The target, a DUF3783 domain-containing protein from Eubacteriales: MSNNKLMLIYGFEEKEKDFLDKIILELNLPSYKIIEKTMGNMTLRDIINGLKIETYNQYIPDEKVILFNNFSDEEVNAAVKAIRSNKELKPILAVVTPTSINWEFHTLLEHLLEERKQAQKYIKQKNK

The starting design, an 89-residue minibinder: DDDPDSVKLQILFVQDDEDDYVYFARAKDKKDPNLQVPVMIKIKDKEVTIINLDPKNKKKYEKLMNRLKKKFEKEGYTVTIEDVEEEDN

Predicted structure:
Amino acid sequence: MSNNKLMLIYGFEEKEKDFLDKIILELNLPSYKIIEKTMGNMTLRDIINGLKIETYNQYIPDEKVILFNNFSDEEVNAAVKAIRSNKELKPILAVVTPTSINWEFHTLLEHLLEERKQAQKYIKQKNK
Amino acid sequence: DDDPDSVKLQILFVQDDEDDYVYFARAKDKKDPNLQVPVMIKIKDKEVTIINLDPKNKKKYEKLMNRLKKKFEKEGYTVTIEDVEEEDN
């Protein structure tokens, strides 16, 4: 089983990757792997293990995502703080879990967006 | 017992809303590793809303939630504690 300490990123532009490279250097973090839209049917486990299967042709939303794999809580907290210091870059940040590592990337992204909808719905109900 | 340094947050994921930061985390008691509560934390300006995502155990978590509240108040935030409302589907 690979439990490599790394980040997975999706939807980043070149200038945004340059920013991440600076954070990685400053915090001495491991490098990242890039998820392409054509990899939407790959599980996170296979992506983490270095497979590249580019057969997905369905729509994947234009979101920016960073997934943390095998980071300590302290490393996640530090990385999140550093990334959010850039007010113009607002990615979804999530930890890979024993459950989600077996999900296909498109499924994980759909789940994260549904969680965002539920949070927004809850806040709207509070304001009624 | 109400020591704000006796609680820590394990961030699980962070979502951005246009003007808000939304964190999903576990608030953990440093003394009792079995005492954890899943929370959603919304931060907007000087206001923090801490939402208990496991309302079935509300009384079990009451002290832990109050310690988390005091942790944010110590940093100058106005804090509201809520329990998520369950919808039947």

The site centered on a short target strand, I92 to V95, with K90 in the loop leading into it. Two helical stretches completed the surface, one running from D73 to R84 and the other from L112 to N127. Every structure and binding outcome described here was computed, not measured.

The first edit was K42->L, on the binder's third strand. The lysine had no contacts to assign, because the starting design could not be placed reliably on the target. In silico, the edit raised affinity, and this became the working design. L42 rested against target I123, which suggests that a nonpolar side chain suited that spot better than a charged one.

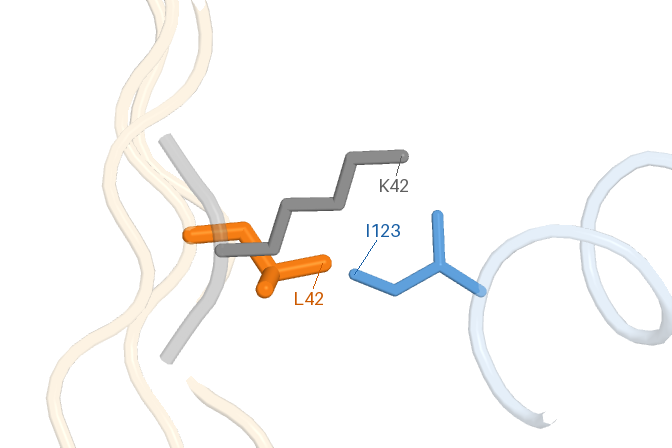
K42->L beside target I123, with the old side chain gray, the new one orange and the target residue blue. In every panel, a dashed line is a polar contact in that particular model; only those that persist from model to model count as bonds in the text.

Next came I43->L and V84->A together. Binder I43, on the third strand, had grazed target R84, and V84, in a loop, had leaned on target Y122. Predicted binding was about the same, so neither edit was kept. Neither new residue held a lasting contact, and a salt bridge from binder K28 to target D73 disappeared, apparently at little cost.

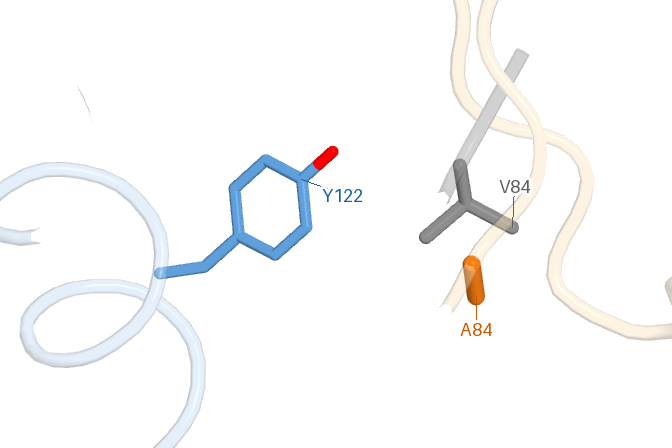
V84->A next to target Y122.

L12->D changed a first-strand residue whose backbone was hydrogen-bonded to the backbone of target V95. In the model, this variant underperformed the working design and was dropped. It no longer had a dependable placement on the target. Aspartate is a poor strand former and costly to bury, so it may have disrupted the pairing of the two strands.

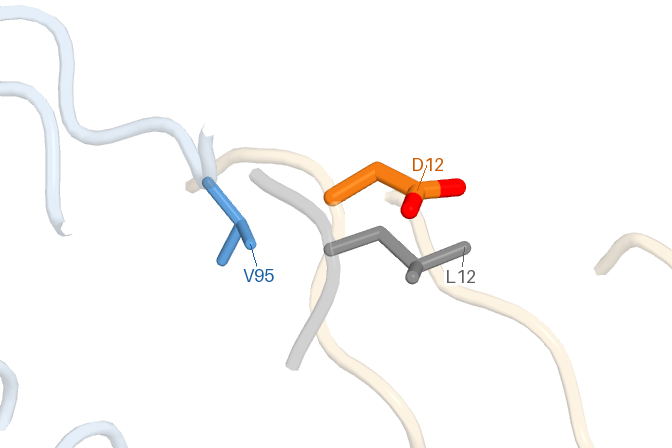
L12->D next to target V95.

Y23->H replaced a second-strand tyrosine that lay against target V80 and R84 and hydrogen-bonded to the arginine. The computed effect on binding was neutral, and the tyrosine stayed. Histidine kept both interactions with R84 but gave up V80, so a smaller polar ring seemed sufficient.

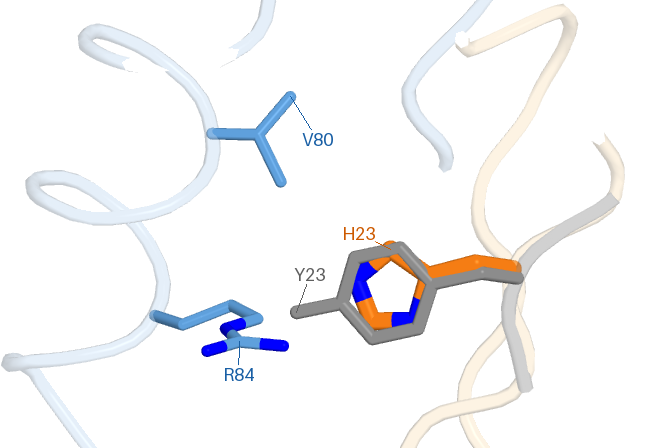
Y23->H with target V80 and R84.

F13->S edited the first strand where a phenylalanine touched target A94 and E115. According to the prediction, this variant bound far better than the working design, and it took over that role. Serine still touched A94 and now hydrogen-bonded to E115. Binder V22 and F24 gained contacts with target A119 and E115, while some contacts with target N77, V80 and K90 fell away. Removing the bulky ring probably let the binder's sheet settle closer to the helix carrying E115.

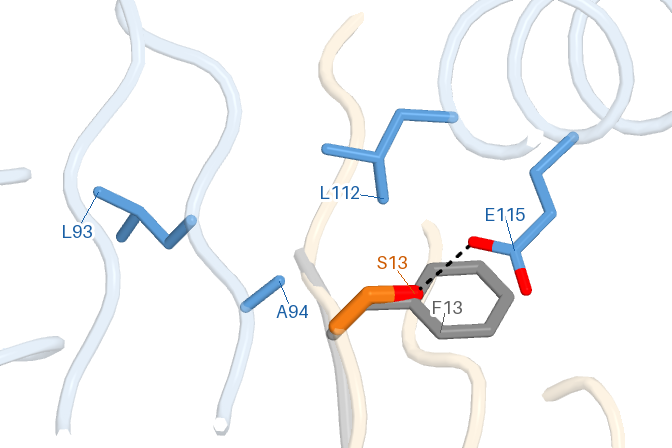
F13->S among target L93, A94, L112 and E115.

S13->K and V14->I then changed that serine and its neighbor, a valine that touched target V80 and L93 and shared a backbone hydrogen bond with L93. In silico, the pair lowered affinity sharply, and it was discarded. I14 kept the valine's contacts, and K13 reached target L112 and formed a salt bridge with E115, but binder V22 and F24 lost the contacts they had just gained. Renewed bulk at position 13 was the likelier cause, though the edits were not tested separately.

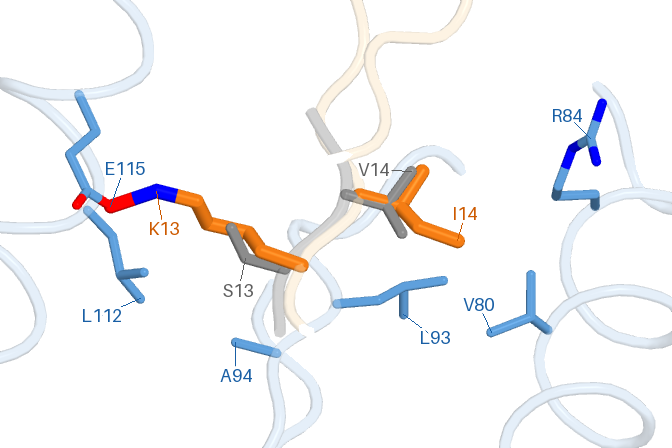
S13->K and V14->I with target V80, R84, L93, A94, L112 and E115.

Another design combined Q15->Y and M40->F. On the first strand, Q15 had touched target I92 and R116 and hydrogen-bonded to the backbone of L112. On the third, M40 had rested on target A119 and Y122. Modelled binding was essentially unchanged, and both edits were set aside. Y15 added contacts with L112 and E115 and moved its hydrogen bond to E115, while F40 kept the methionine's partners. The extra contacts brought no evident benefit.

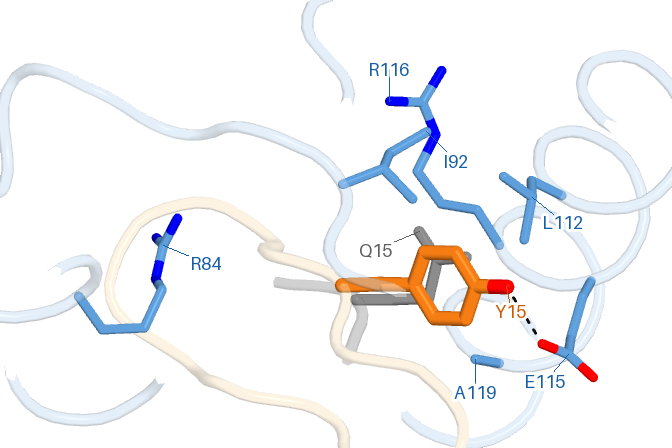
Q15->Y with target residues including I92, L112, E115 and R116.

S13->F and E18->Q replaced the serine facing target A94 and E115, and a loop glutamate that only brushed target K90. This variant's predicted binding fell far short of the working design's, so it was dropped. Q18 made a backbone hydrogen bond to K90, but F13 lacked the hydrogen bond to E115, and binder V22 and F24 again lost their contacts with A119 and E115. Together with the earlier single edit, this pointed to the phenylalanine.

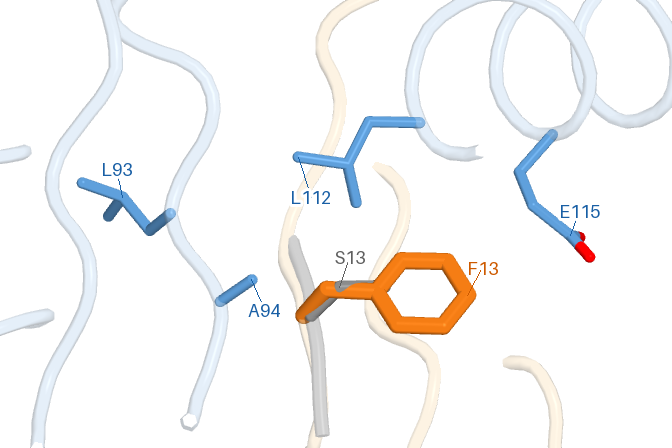
S13->F among target L93, A94, L112 and E115.

Y23->W revisited the second-strand tyrosine, which by now only skimmed target V80. According to the prediction, the variant bound no differently from the working design, and it was not kept. Tryptophan found no stable partner, suggesting that this position contributed little.

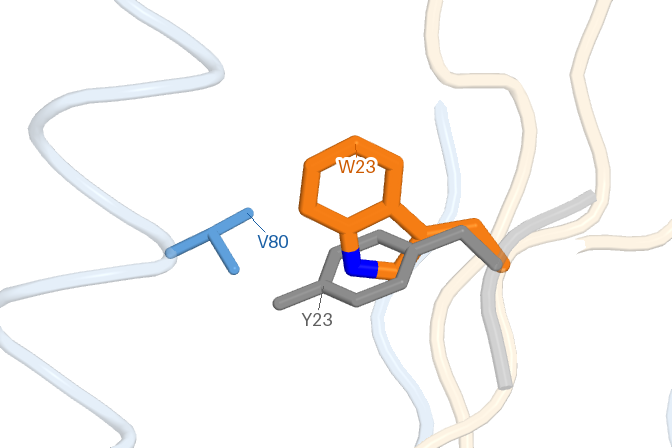
Y23->W next to target V80.

Q15->I replaced the glutamine that touched target I92 and R116 and bonded to the L112 backbone. In silico, affinity did not shift appreciably, so glutamine remained. Isoleucine sat against target E115 and R116, and binder D17 picked up a hydrogen bond to target Q120, perhaps offsetting the one that was lost.

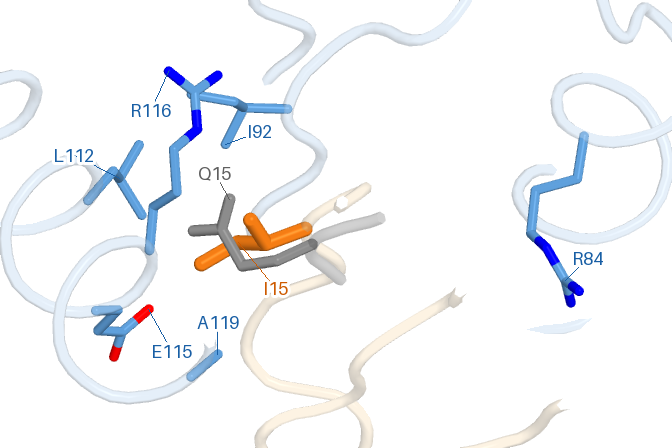
Q15->I with target residues including I92, L112, E115 and R116.

M40->Y and V84->K changed the methionine lying on target A119 and Y122 and the loop valine, now in glancing contact with target Q118. Their modelled effect on binding was neutral, and neither was carried forward. Both new side chains lacked steady partners, and binder F24 left target E115 and A119. New contacts from binder L9, I11 and D17 to target N77, V80 and Q120 may have compensated.

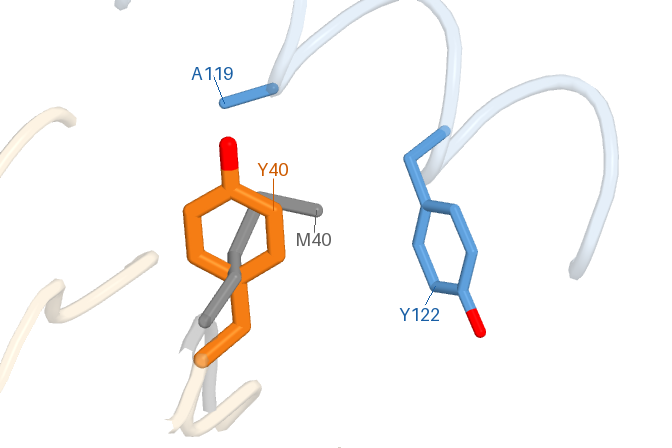
M40->Y with target A119 and Y122.

D16->Y replaced a first-strand aspartate that touched target K90 and formed a salt bridge with target R84. Computed binding was about the same, and the aspartate stayed. Tyrosine kept only the K90 contact, and binder L42 lost touch with target I123, while binder Q15 gained a hydrogen bond to target E115. The salt bridge appeared dispensable.

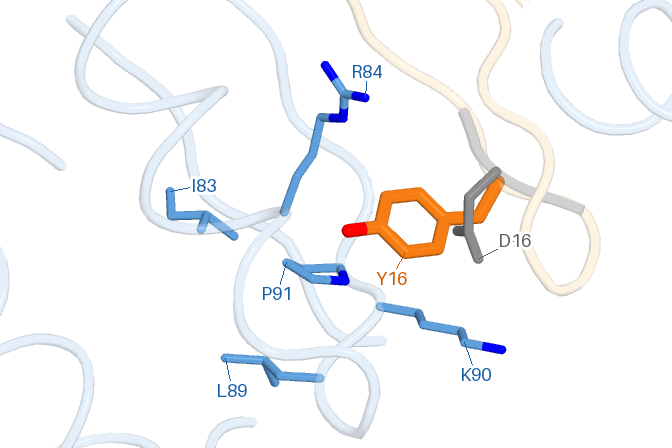
D16->Y with target I83, R84, L89, K90 and P91.

I11->H edited a first-strand isoleucine that nestled against target V76. In the model, the variant underperformed the working design by a wide margin and was rejected. Histidine made only faint contact with target N77 and V95, and binder D16 and V22 came away from target K90 and A119. A polar ring was probably a poor substitute for a branched, strand-favoring side chain on this nonpolar patch.

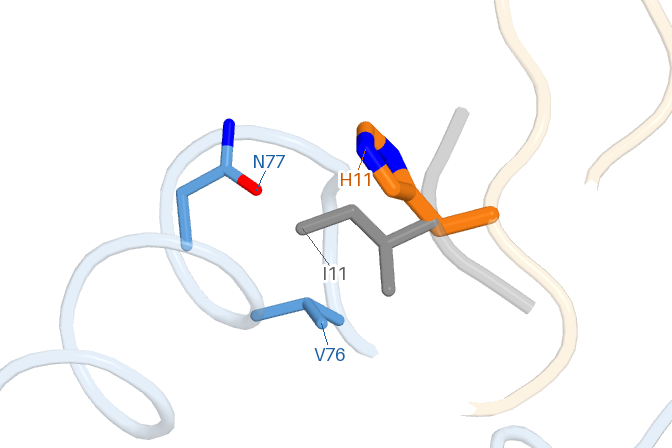
I11->H with target V76 and N77.

I51->Y changed a fourth-strand isoleucine that touched target Y122. The predicted effect on binding was favorable, and the edit joined the working design. Tyrosine kept Y122 and also reached target K126. Elsewhere, binder E18 and D19 gained polar contacts with target K90, while binder E82 lost its bonds to Y122 and K126, and V22 left target A119. The larger ring may have covered this end of the helix better, although so many shifts left the cause uncertain.

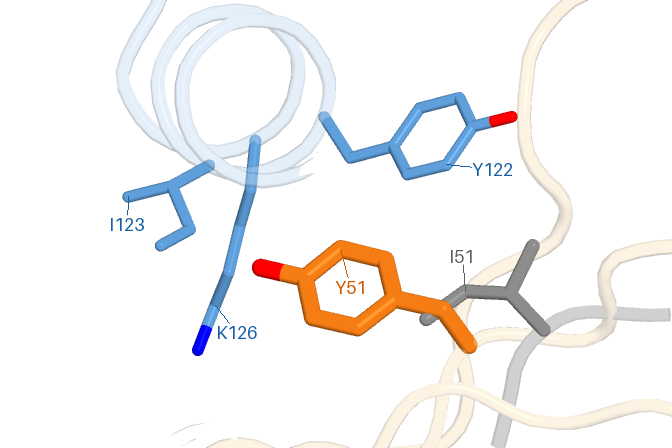
I51->Y with target Y122, I123 and K126.

D17->I and D20->Y replaced two aspartates. D17, on the first strand, had touched target I123, and D20, on the second, had no regular partner. According to the prediction, this variant bound better than the working design, and both edits were kept. I17 spread across target R116, Q120 and I123, while Y20 lay on I123 and hydrogen-bonded to N127. Binder V22 regained target A119, and binder E85 formed a salt bridge with target K121. Surrounding I123 with larger, uncharged side chains plausibly helped, but neither edit could be credited alone.

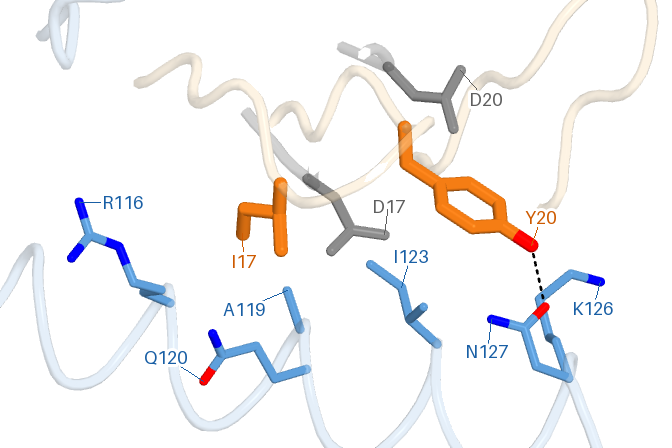
D17->I and D20->Y with target residues including R116, Q120, I123 and N127.

Y23->F and E85->D changed the tyrosine, now hydrogen-bonded to target R84, and the loop glutamate that paired with target K121 and made a backbone hydrogen bond to Y122. In silico, affinity stayed about level, and the edits were not kept. D85 preserved both interactions, whereas F23 had no persistent contact, again suggesting that little depended on position 23.

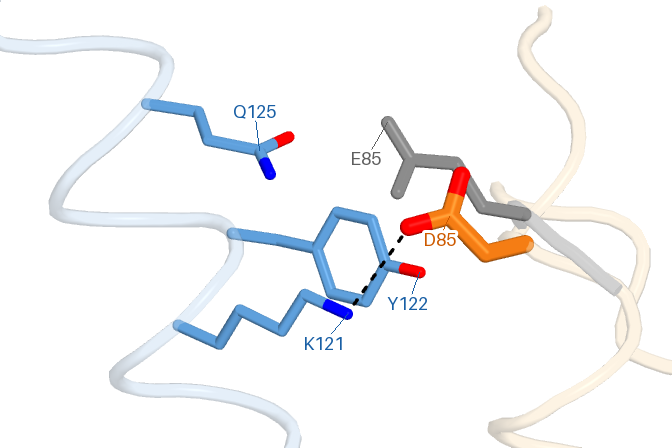
E85->D with target K121, Y122 and Q125.

The best design overall carried K42->L, F13->S, I51->Y, D17->I and D20->Y. It had a confidently modelled interface and was predicted to bind far better than the start.

Its sequence: DDDPDSVKLQILSVQDIEDYYVYFARAKDKKDPNLQVPVMILIKDKEVTIYNLDPKNKKKYEKLMNRLKKKFEKEGYTVTIEDVEEEDN

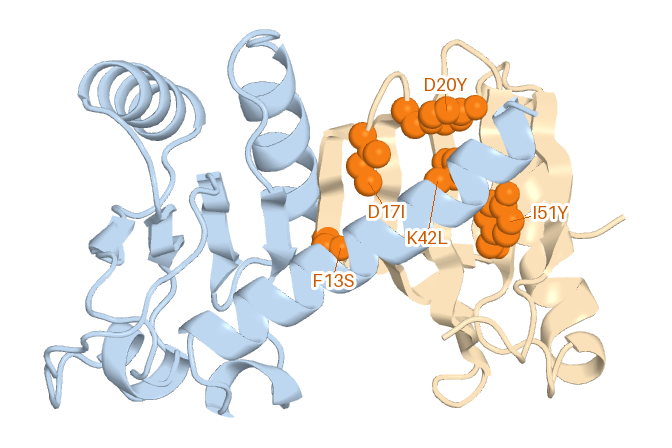
The whole final complex, with the target pale blue, the binder pale orange and the side chains that differ from the start as orange spheres.

Against this target, the predictions favored a binder strand paired with the target's own, through backbone hydrogen bonds from binder L12 and V14 to target V95 and L93. Along that strand, they favored a branched nonpolar residue at position 11, facing target V76, and a small polar one at 13, facing target A94 and E115. Around target Y122 and I123, they preferred nonpolar or aromatic side chains: tyrosine at 51, the combination of isoleucine at 17 and tyrosine at 20, and leucine at 42, although its direct contact did not persist in the best design.

Binder positions 15, 16, 23, 40, 43, 84 and 85 tolerated the replacements tried, with no predicted gain. The things to avoid were histidine at 11, aspartate at 12 and, by the weight of the evidence, a large side chain at 13, even one that offered a salt bridge.